# Substitutions in a minibinder against the minor tail protein

Our target was the minor tail protein: MGDRTNVGVVMRGSNGQEKLGILWVYSHWGLPGITASIAKALDNAKGRWDDDMYGQRIFVQSIMEAGGMEGSSELGGGLSFNFIADNEHKLWVADFYDQTMYLFPEYSGGLDTPEPLVATSFQNFVTKYLK

We started from this minibinder: SEKELRKINSYLALFFQSNILFLIYAEKGNTKESEKMYKKAKKFLEKAKKKAEKNGIDLGEFDKFFQDSIKSAQ

Here is the predicted structure of the unmutated complex.
Amino acid sequence: MGDRTNVGVVMRGSNGQEKLGILWVYSHWGLPGITASIAKALDNAKGRWDDDMYGQRIFVQSIMEAGGMEGSSELGGGLSFNFIADNEHKLWVADFYDQTMYLFPEYSGGLDTPEPLVATSFQNFVTKYLK
Amino acid sequence: SEKELRKINSYLALFFQSNILFLIYAEKGNTKESEKMYKKAKKFLEKAKKKAEKNGIDLGEFDKFFQDSIKSAQ
């Protein structure tokens, strides 16, 4: 039994324009509220929203911690790149280049993203979902 | 091919995971685990690059990403 959840981050090159792929943080047991966990991860990264390397790292670290994936090894979770193997939820993706959260319907996890269902700024997302 | 691209992306996922853990342990001052994760990140990136080279794919931006991570840990 689980609550297969994925949260994505667009990984970009050193100049910020070229998308390299989407890094997915997978949790077999889910997150304590998907949007609440994302809002906390964004808030943790707030000093680095315009520094996509540091901001992305803090964001990914925060989502991993919310899913119980601390330390050097993980059980019930992991990372994947440009591919989603298992999922039960719509897919939130953070893009630090335009500081926007995108919600996608389920798809295979590559850069061939479908039309987003929601696009909202990091600030509006945090305002709405951070408790 | 699609199968080869999947293998390259799998190595890149392992690179990102190891690289993030490298930075986490470096920030916590855990030098032993930080070094271990750095070596893993380097290994997985080299494996991705070798596979990518065979397929005509340039992973230079991932090298730059890794170098920036190393600088940030100093």

Every structure and outcome here was predicted by computer, and nothing was measured in a lab.

## N9L+F16L

N9L+F16L was predicted to weaken binding to the target greatly. In the binder's first helix, N9 had rested against target F81, and F16 against target M11, L23 and F81. The mutant could not be placed reliably. Leucine may have been too small to replace the ring in that hydrophobic patch, although either substitution could have been responsible.

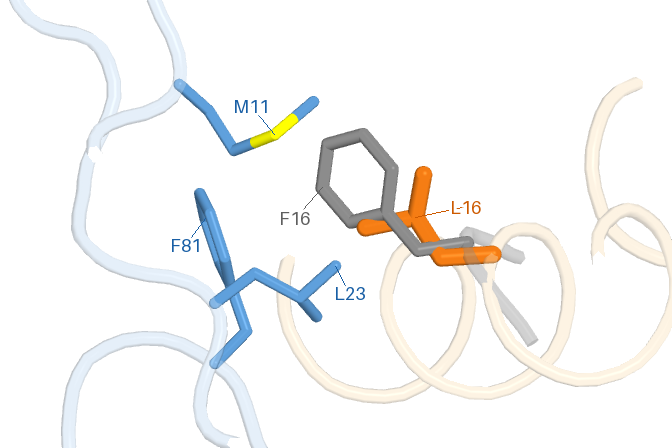
F16L beside target M11, L23 and F81, with the old side chain in gray, the new one in orange and target residues in blue. In every panel, a dashed line is a polar contact in that particular model; the text follows the consensus of the predictions, so the two can differ.

## E61F+S69L

In our computational screen, E61F+S69L was predicted to weaken binding. In the binder's third helix, E61 had touched target L20 and hydrogen-bonded to the backbone of target S14, while sitting near the like charge of target E18. Binder S69 had only grazed target M53. With no dependable pose for the mutant, the cause stayed unclear.

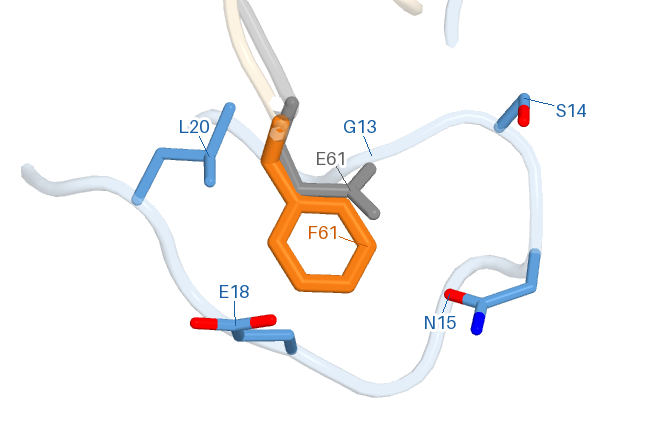
E61F with target G13, S14, N15, E18 and L20.

## Q17L+L23F

Q17L+L23F: little change in predicted binding. In the first helix, binder L17 met target L79 as glutamine had, and binder F23 kept target R57 while adding Y54. However, the pose shifted, and binder E27 lost its salt bridge to target R57. Gain and loss may have cancelled, and the starting design remained our baseline.

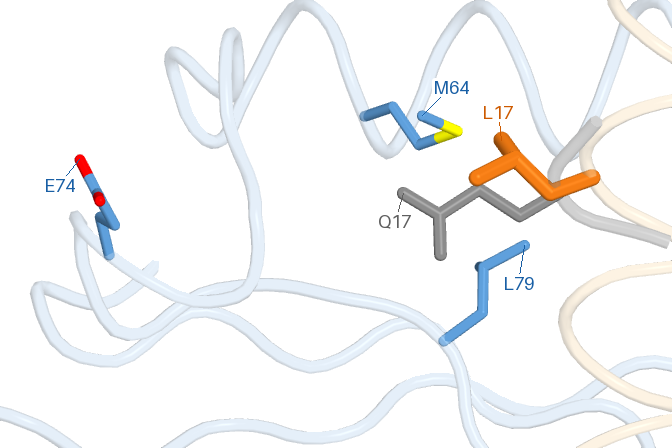
Q17L near target M64, E74 and L79.

## A13T+D68Y

So, the A13T+D68Y mutant versus the baseline: the mutant was expected to bind more weakly. Binder A13 had lain against target S80, and binder D68 against target M53. Both replacements were bulkier, so crowding was plausible, but the modelled complex was too uncertain to show it.

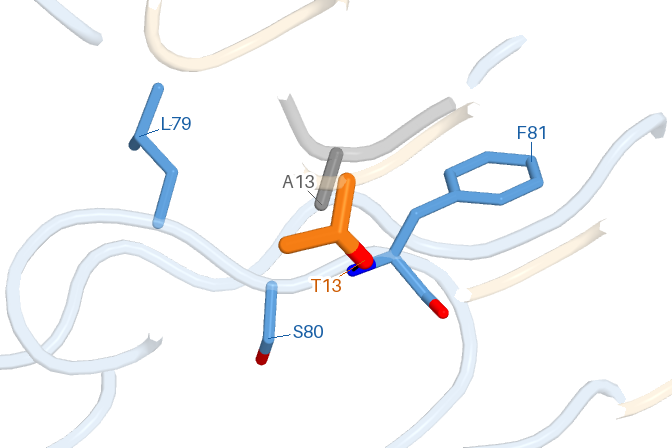
A13T beside target L79, S80 and F81.

## E61K

E61K greatly strengthened predicted binding to the target. The binder's glutamate had hydrogen-bonded to the backbone of target S14 but placed a negative charge beside target E18. Lysine gave up that bond, kept the contact with target L20, and lay along E18 to form a salt bridge. Binder F65 also reached target L20. Turning repulsion into attraction was the likely explanation, and this mutant became the baseline.

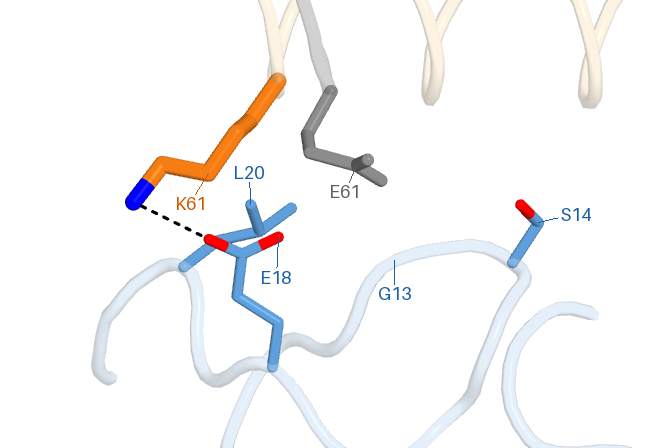
E61K with target G13, S14, E18 and L20.

## F16Y+L21F

Our screen predicted that F16Y+L21F would weaken binding sharply. Binder F16 had occupied the patch formed by target M11, L23 and F81, whereas binder L21 had just brushed target G71. No trustworthy pose emerged. Burying tyrosine's hydroxyl among hydrophobic groups may have been costly, though the new ring at binder position 21 could also have interfered.

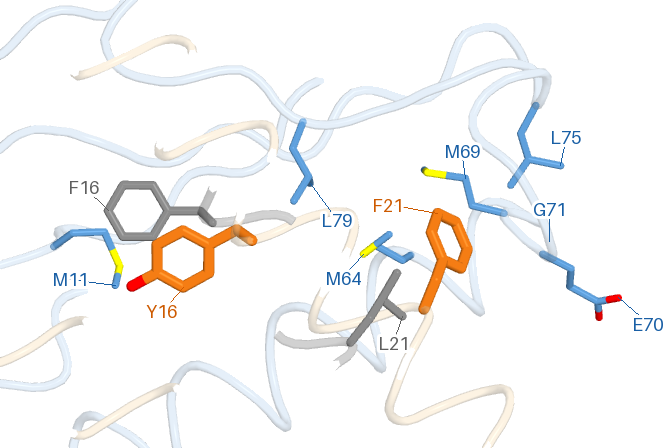
F16Y+L21F with target residues including M11, M64, G71 and L79.

## I24M+K61R+K64M

I24M+K61R+K64M: a much worse binder, by prediction. Binder M24 still met target Q61, and binder R61 retained both target L20 and the salt bridge to target E18. Binder position 64 lost only a glancing contact with target S14. The contacts did not explain so large a drop.

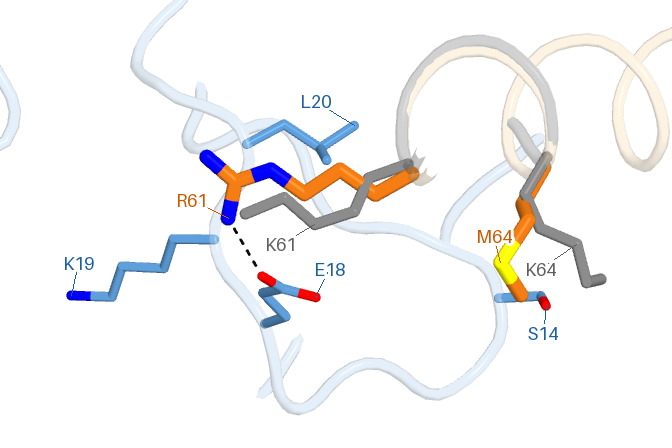
K61R+K64M near target S14, E18, K19 and L20.

## R6S+K61L+S69T

Set against the baseline, R6S+K61L+S69T was computed to bind far more weakly. Binder L61 still touched target E18 and L20 but could not form a salt bridge. Shortening binder R6 removed its contact with target F83, and binder D68 left target M53. A new hydrogen bond from binder T69 to target R57 apparently could not offset those losses.

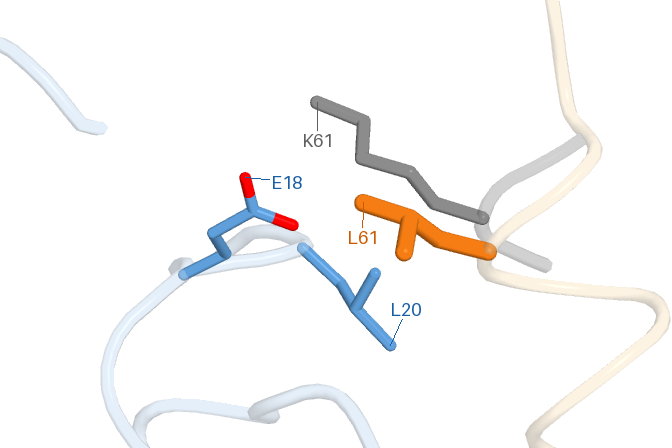
K61L beside target E18 and L20.

## N9V+F16V

N9V+F16V severely weakened modelled binding to the target. Binder N9 and F16 had both leaned on target F81, and the mutant found no convincing placement. Valine has much less reach than phenylalanine, and its branching suits helices poorly, so both packing and the first helix may have suffered.

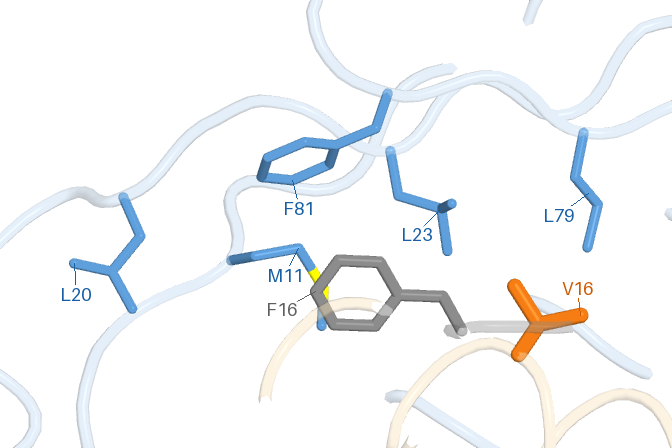
F16V with target M11, L20, L23, L79 and F81.

## F65D

In the screen, F65D was predicted to weaken binding drastically. From the third helix, binder F65 had nestled among target M11, R12, L20 and M53. The mutant's pose was unresolved, but aspartate presumably left a gap and brought a charge into largely hydrophobic surroundings.

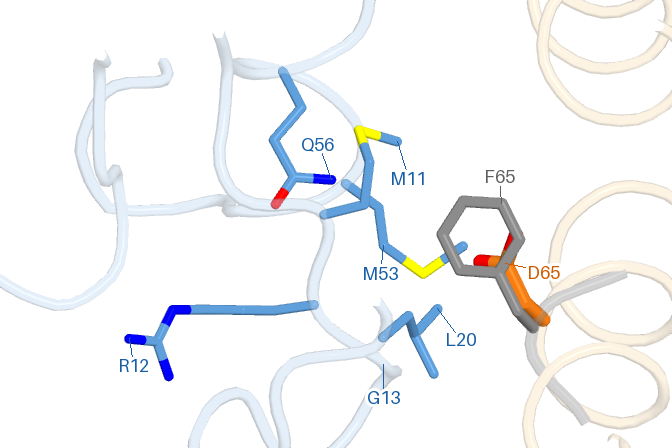
F65D laid onto the earlier design's pose, with target M11, R12, G13, L20, M53 and Q56.

## A13V

A13V: a far poorer predicted binder. Binder A13 had sat against target S80, and with valine there the complex could not be modelled with confidence. Since just two extra methyl groups did this, the space was probably tight, in keeping with the earlier mutant containing A13T.

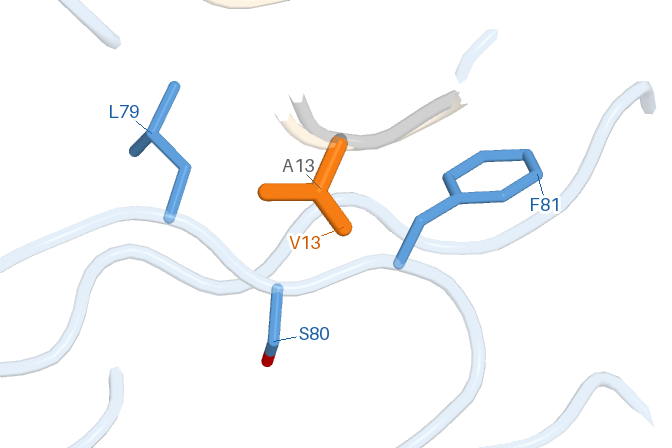
A13V laid onto the earlier design's pose, beside target L79, S80 and F81.

## L12Q+I24L+E27D

So, L12Q+I24L+E27D versus the baseline: predicted binding was much weaker. Binder Q12 still met target F81, binder L24 met target Q61, and binder D27 kept the bonds to target Y54 and R57. Elsewhere, binder N9 lost target F81, and binder I20 lost target R57. The first helix may have sat less snugly, though no single substitution could be blamed.

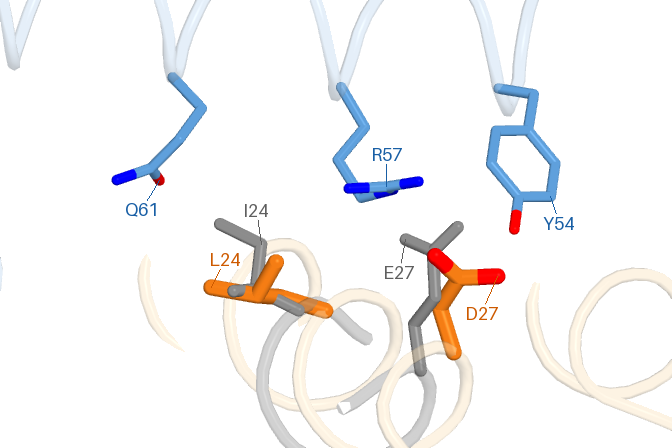
I24L+E27D with target Y54, R57 and Q61.

## Q17Y+I20M+E53K

Q17Y+I20M+E53K was expected to weaken binding to the target substantially. Yet binder Y17 added target M64, binder M20 added target L23, and binder N9 gained target F83. Binder position 53, in the second helix, made no lasting target contact before or after, while binder D68 lost target M53. With more gained than lost, the contacts offered no clear explanation.

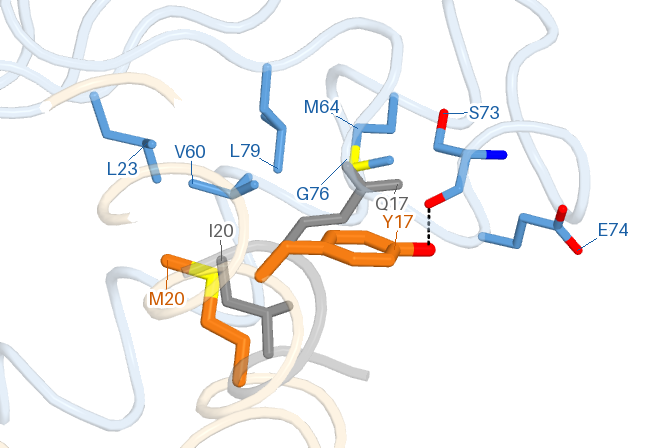
Q17Y+I20M among target residues including L23, V60, M64 and L79.

## L21Y+S72Q

In our computational screen, L21Y+S72Q was predicted to strengthen binding. Binder L21 had hardly reached target G71, whereas tyrosine settled against target M64. Binder S72 had no stable contact in the baseline, whereas glutamine reached target Y54. Either longer side chain may have helped by spanning a gap, and both joined E61K in the baseline.

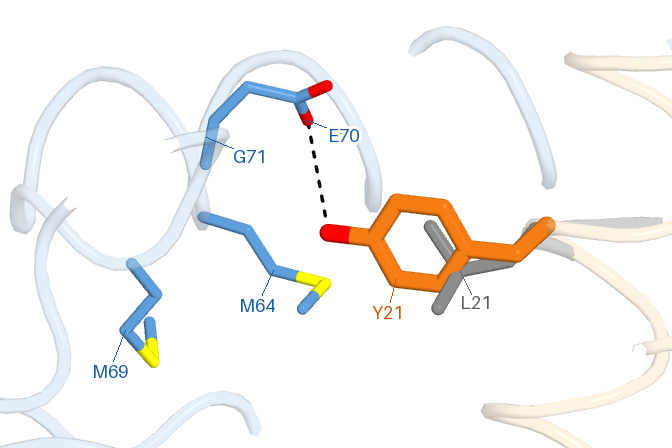
L21Y near target M64, M69, E70 and G71.

## F16L+F62M+D68I

F16L+F62M+D68I: a much worse binder in the predictions. The rings of binder F16 and F62 had shared target L20 and F81, while binder D68 had touched target M53 and hydrogen-bonded to target S14. The mutant had no reliable pose. Removing both rings may have hollowed out the interface, and isoleucine could not supply that hydrogen bond.

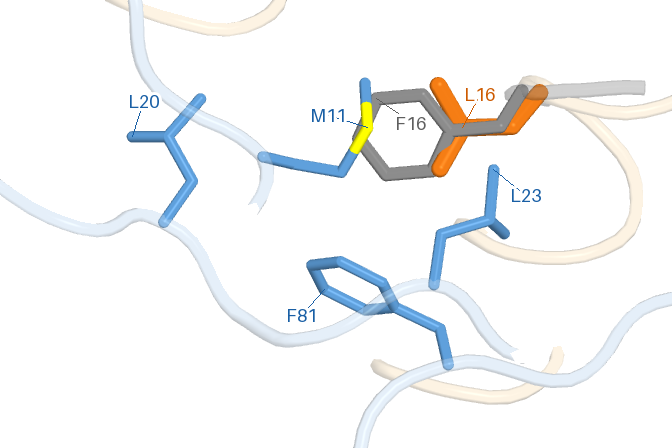
F16L with target M11, L20, L23 and F81.

## Q17L+K61E+F62L

Compared with the baseline, Q17L+K61E+F62L was predicted to bind far less tightly. Binder Q17 had touched target L79, and binder F62 target L20 and F81. Binder K61 had lain along target E18 and L20, hydrogen-bonding to the backbone of target K19. The new arrangement was uncertain, but renewed repulsion from E18 was a likely contributor, perhaps alongside the missing ring.

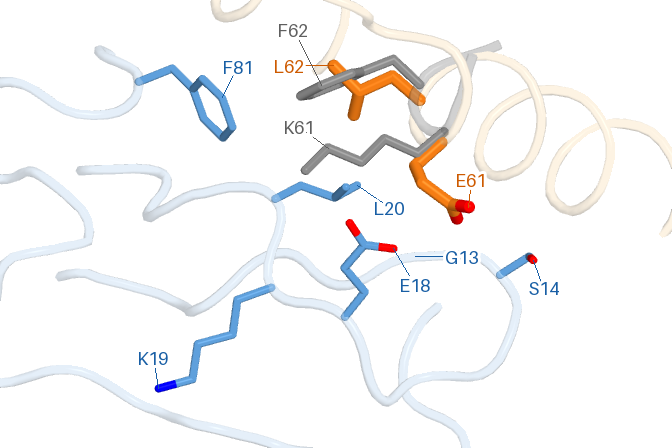
K61E+F62L with target residues including E18, K19, L20 and F81.

## F65L

F65L greatly weakened computed binding to the target. Binder F65 had spanned target M11, R12, G13, L20 and M53, but leucine kept only M53. Binder K61 also lost its hydrogen bond to the backbone of target K19. Together with F65D, this suggested that the site needed the ring's size and shape as well as its hydrophobicity.

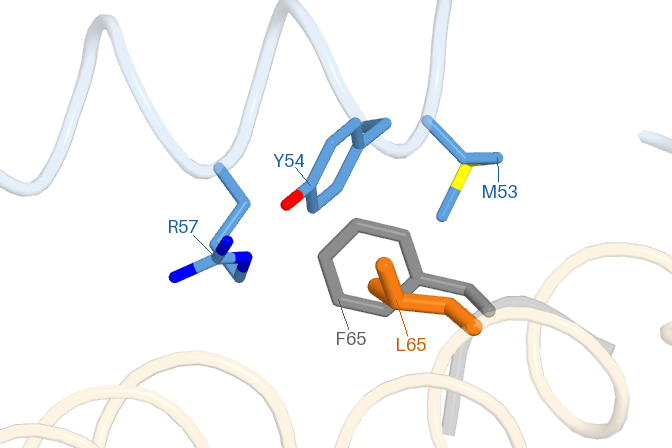
F65L with the old binder laid onto the new pose, near target M53, Y54 and R57.

## Q17H+N19D+L23H

Our screen predicted stronger binding for Q17H+N19D+L23H. Binder H17 kept target L79 and added M64. Binder H23 stayed against target R57, which binder D19 now lightly touched, and binder Q72 gained target M53. Meanwhile, binder E27 lost its salt bridge to target R57, and binder K61 its bond to target K19. Broader packing, or a new negative charge near that arginine, may have outweighed the losses. All three substitutions entered the baseline.

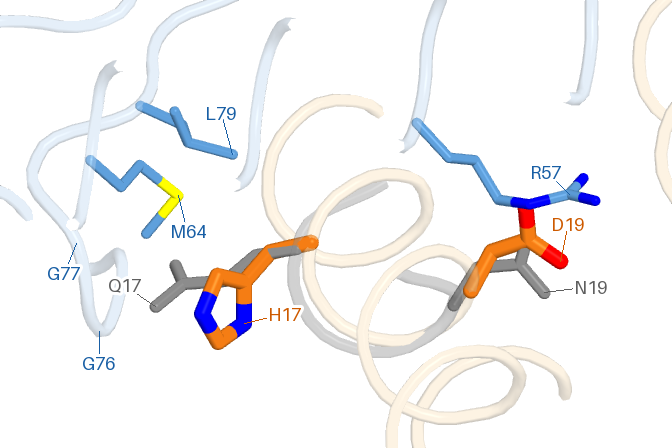
Q17H+N19D with target R57, M64, G76, G77 and L79.

## L14M+H17Y

L14M+H17Y: essentially no change in predicted binding. Binder position 14 still had no persistent target contact. Binder Y17 kept target M64 and L79 and extended to S73, G76 and G77, while binder A13 gained target L79. The extra contacts brought no evident benefit, and the baseline stood.

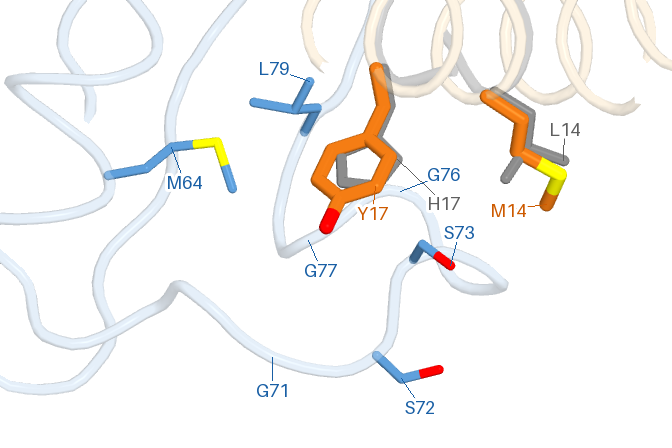
L14M+H17Y with target residues including M64, S73, G76, G77 and L79.

## E61K+L21Y+S72Q+Q17H+N19D+L23H

The best design overall carried these six substitutions. Its interface was modelled with confidence, and it was predicted to bind far better than the starting design.

Its sequence was: SEKELRKINSYLALFFHSDIYFHIYAEKGNTKESEKMYKKAKKFLEKAKKKAEKNGIDLGKFDKFFQDSIKQAQ

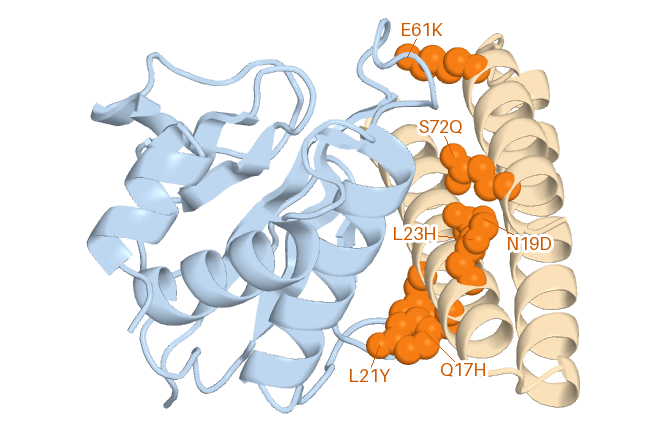
The whole final complex, with the target in pale blue, the binder in pale orange and the side chains that differ from the start as orange spheres.

## What this target wanted from a binder

The predictions favored an aromatic core contributed by the first and third helices: binder F16 and F62 against target L20 and F81, and binder F65 against target L20 and M53. The case was strongest for F65, since the other two were never changed alone. Nearby, they favored a small alanine at binder position 13, against target S80.

At binder position 61, beside target E18, lysine was strongly preferred to glutamate. The final model kept that contact without the salt bridge, so avoiding repulsion may have mattered as much as pairing charges. Around the core, the predictions favored rings at binder positions 17 and 21 against target M64, and polar side chains at binder positions 19, 23 and 72 near target R57, although these arrived in groups and shared the credit.

They argued against extra bulk at binder position 13, a negative charge at 61, a smaller or charged side chain at 65 and, less certainly, replacing phenylalanine at 16 or 62. Simply touching more of the target did not ensure tighter predicted binding.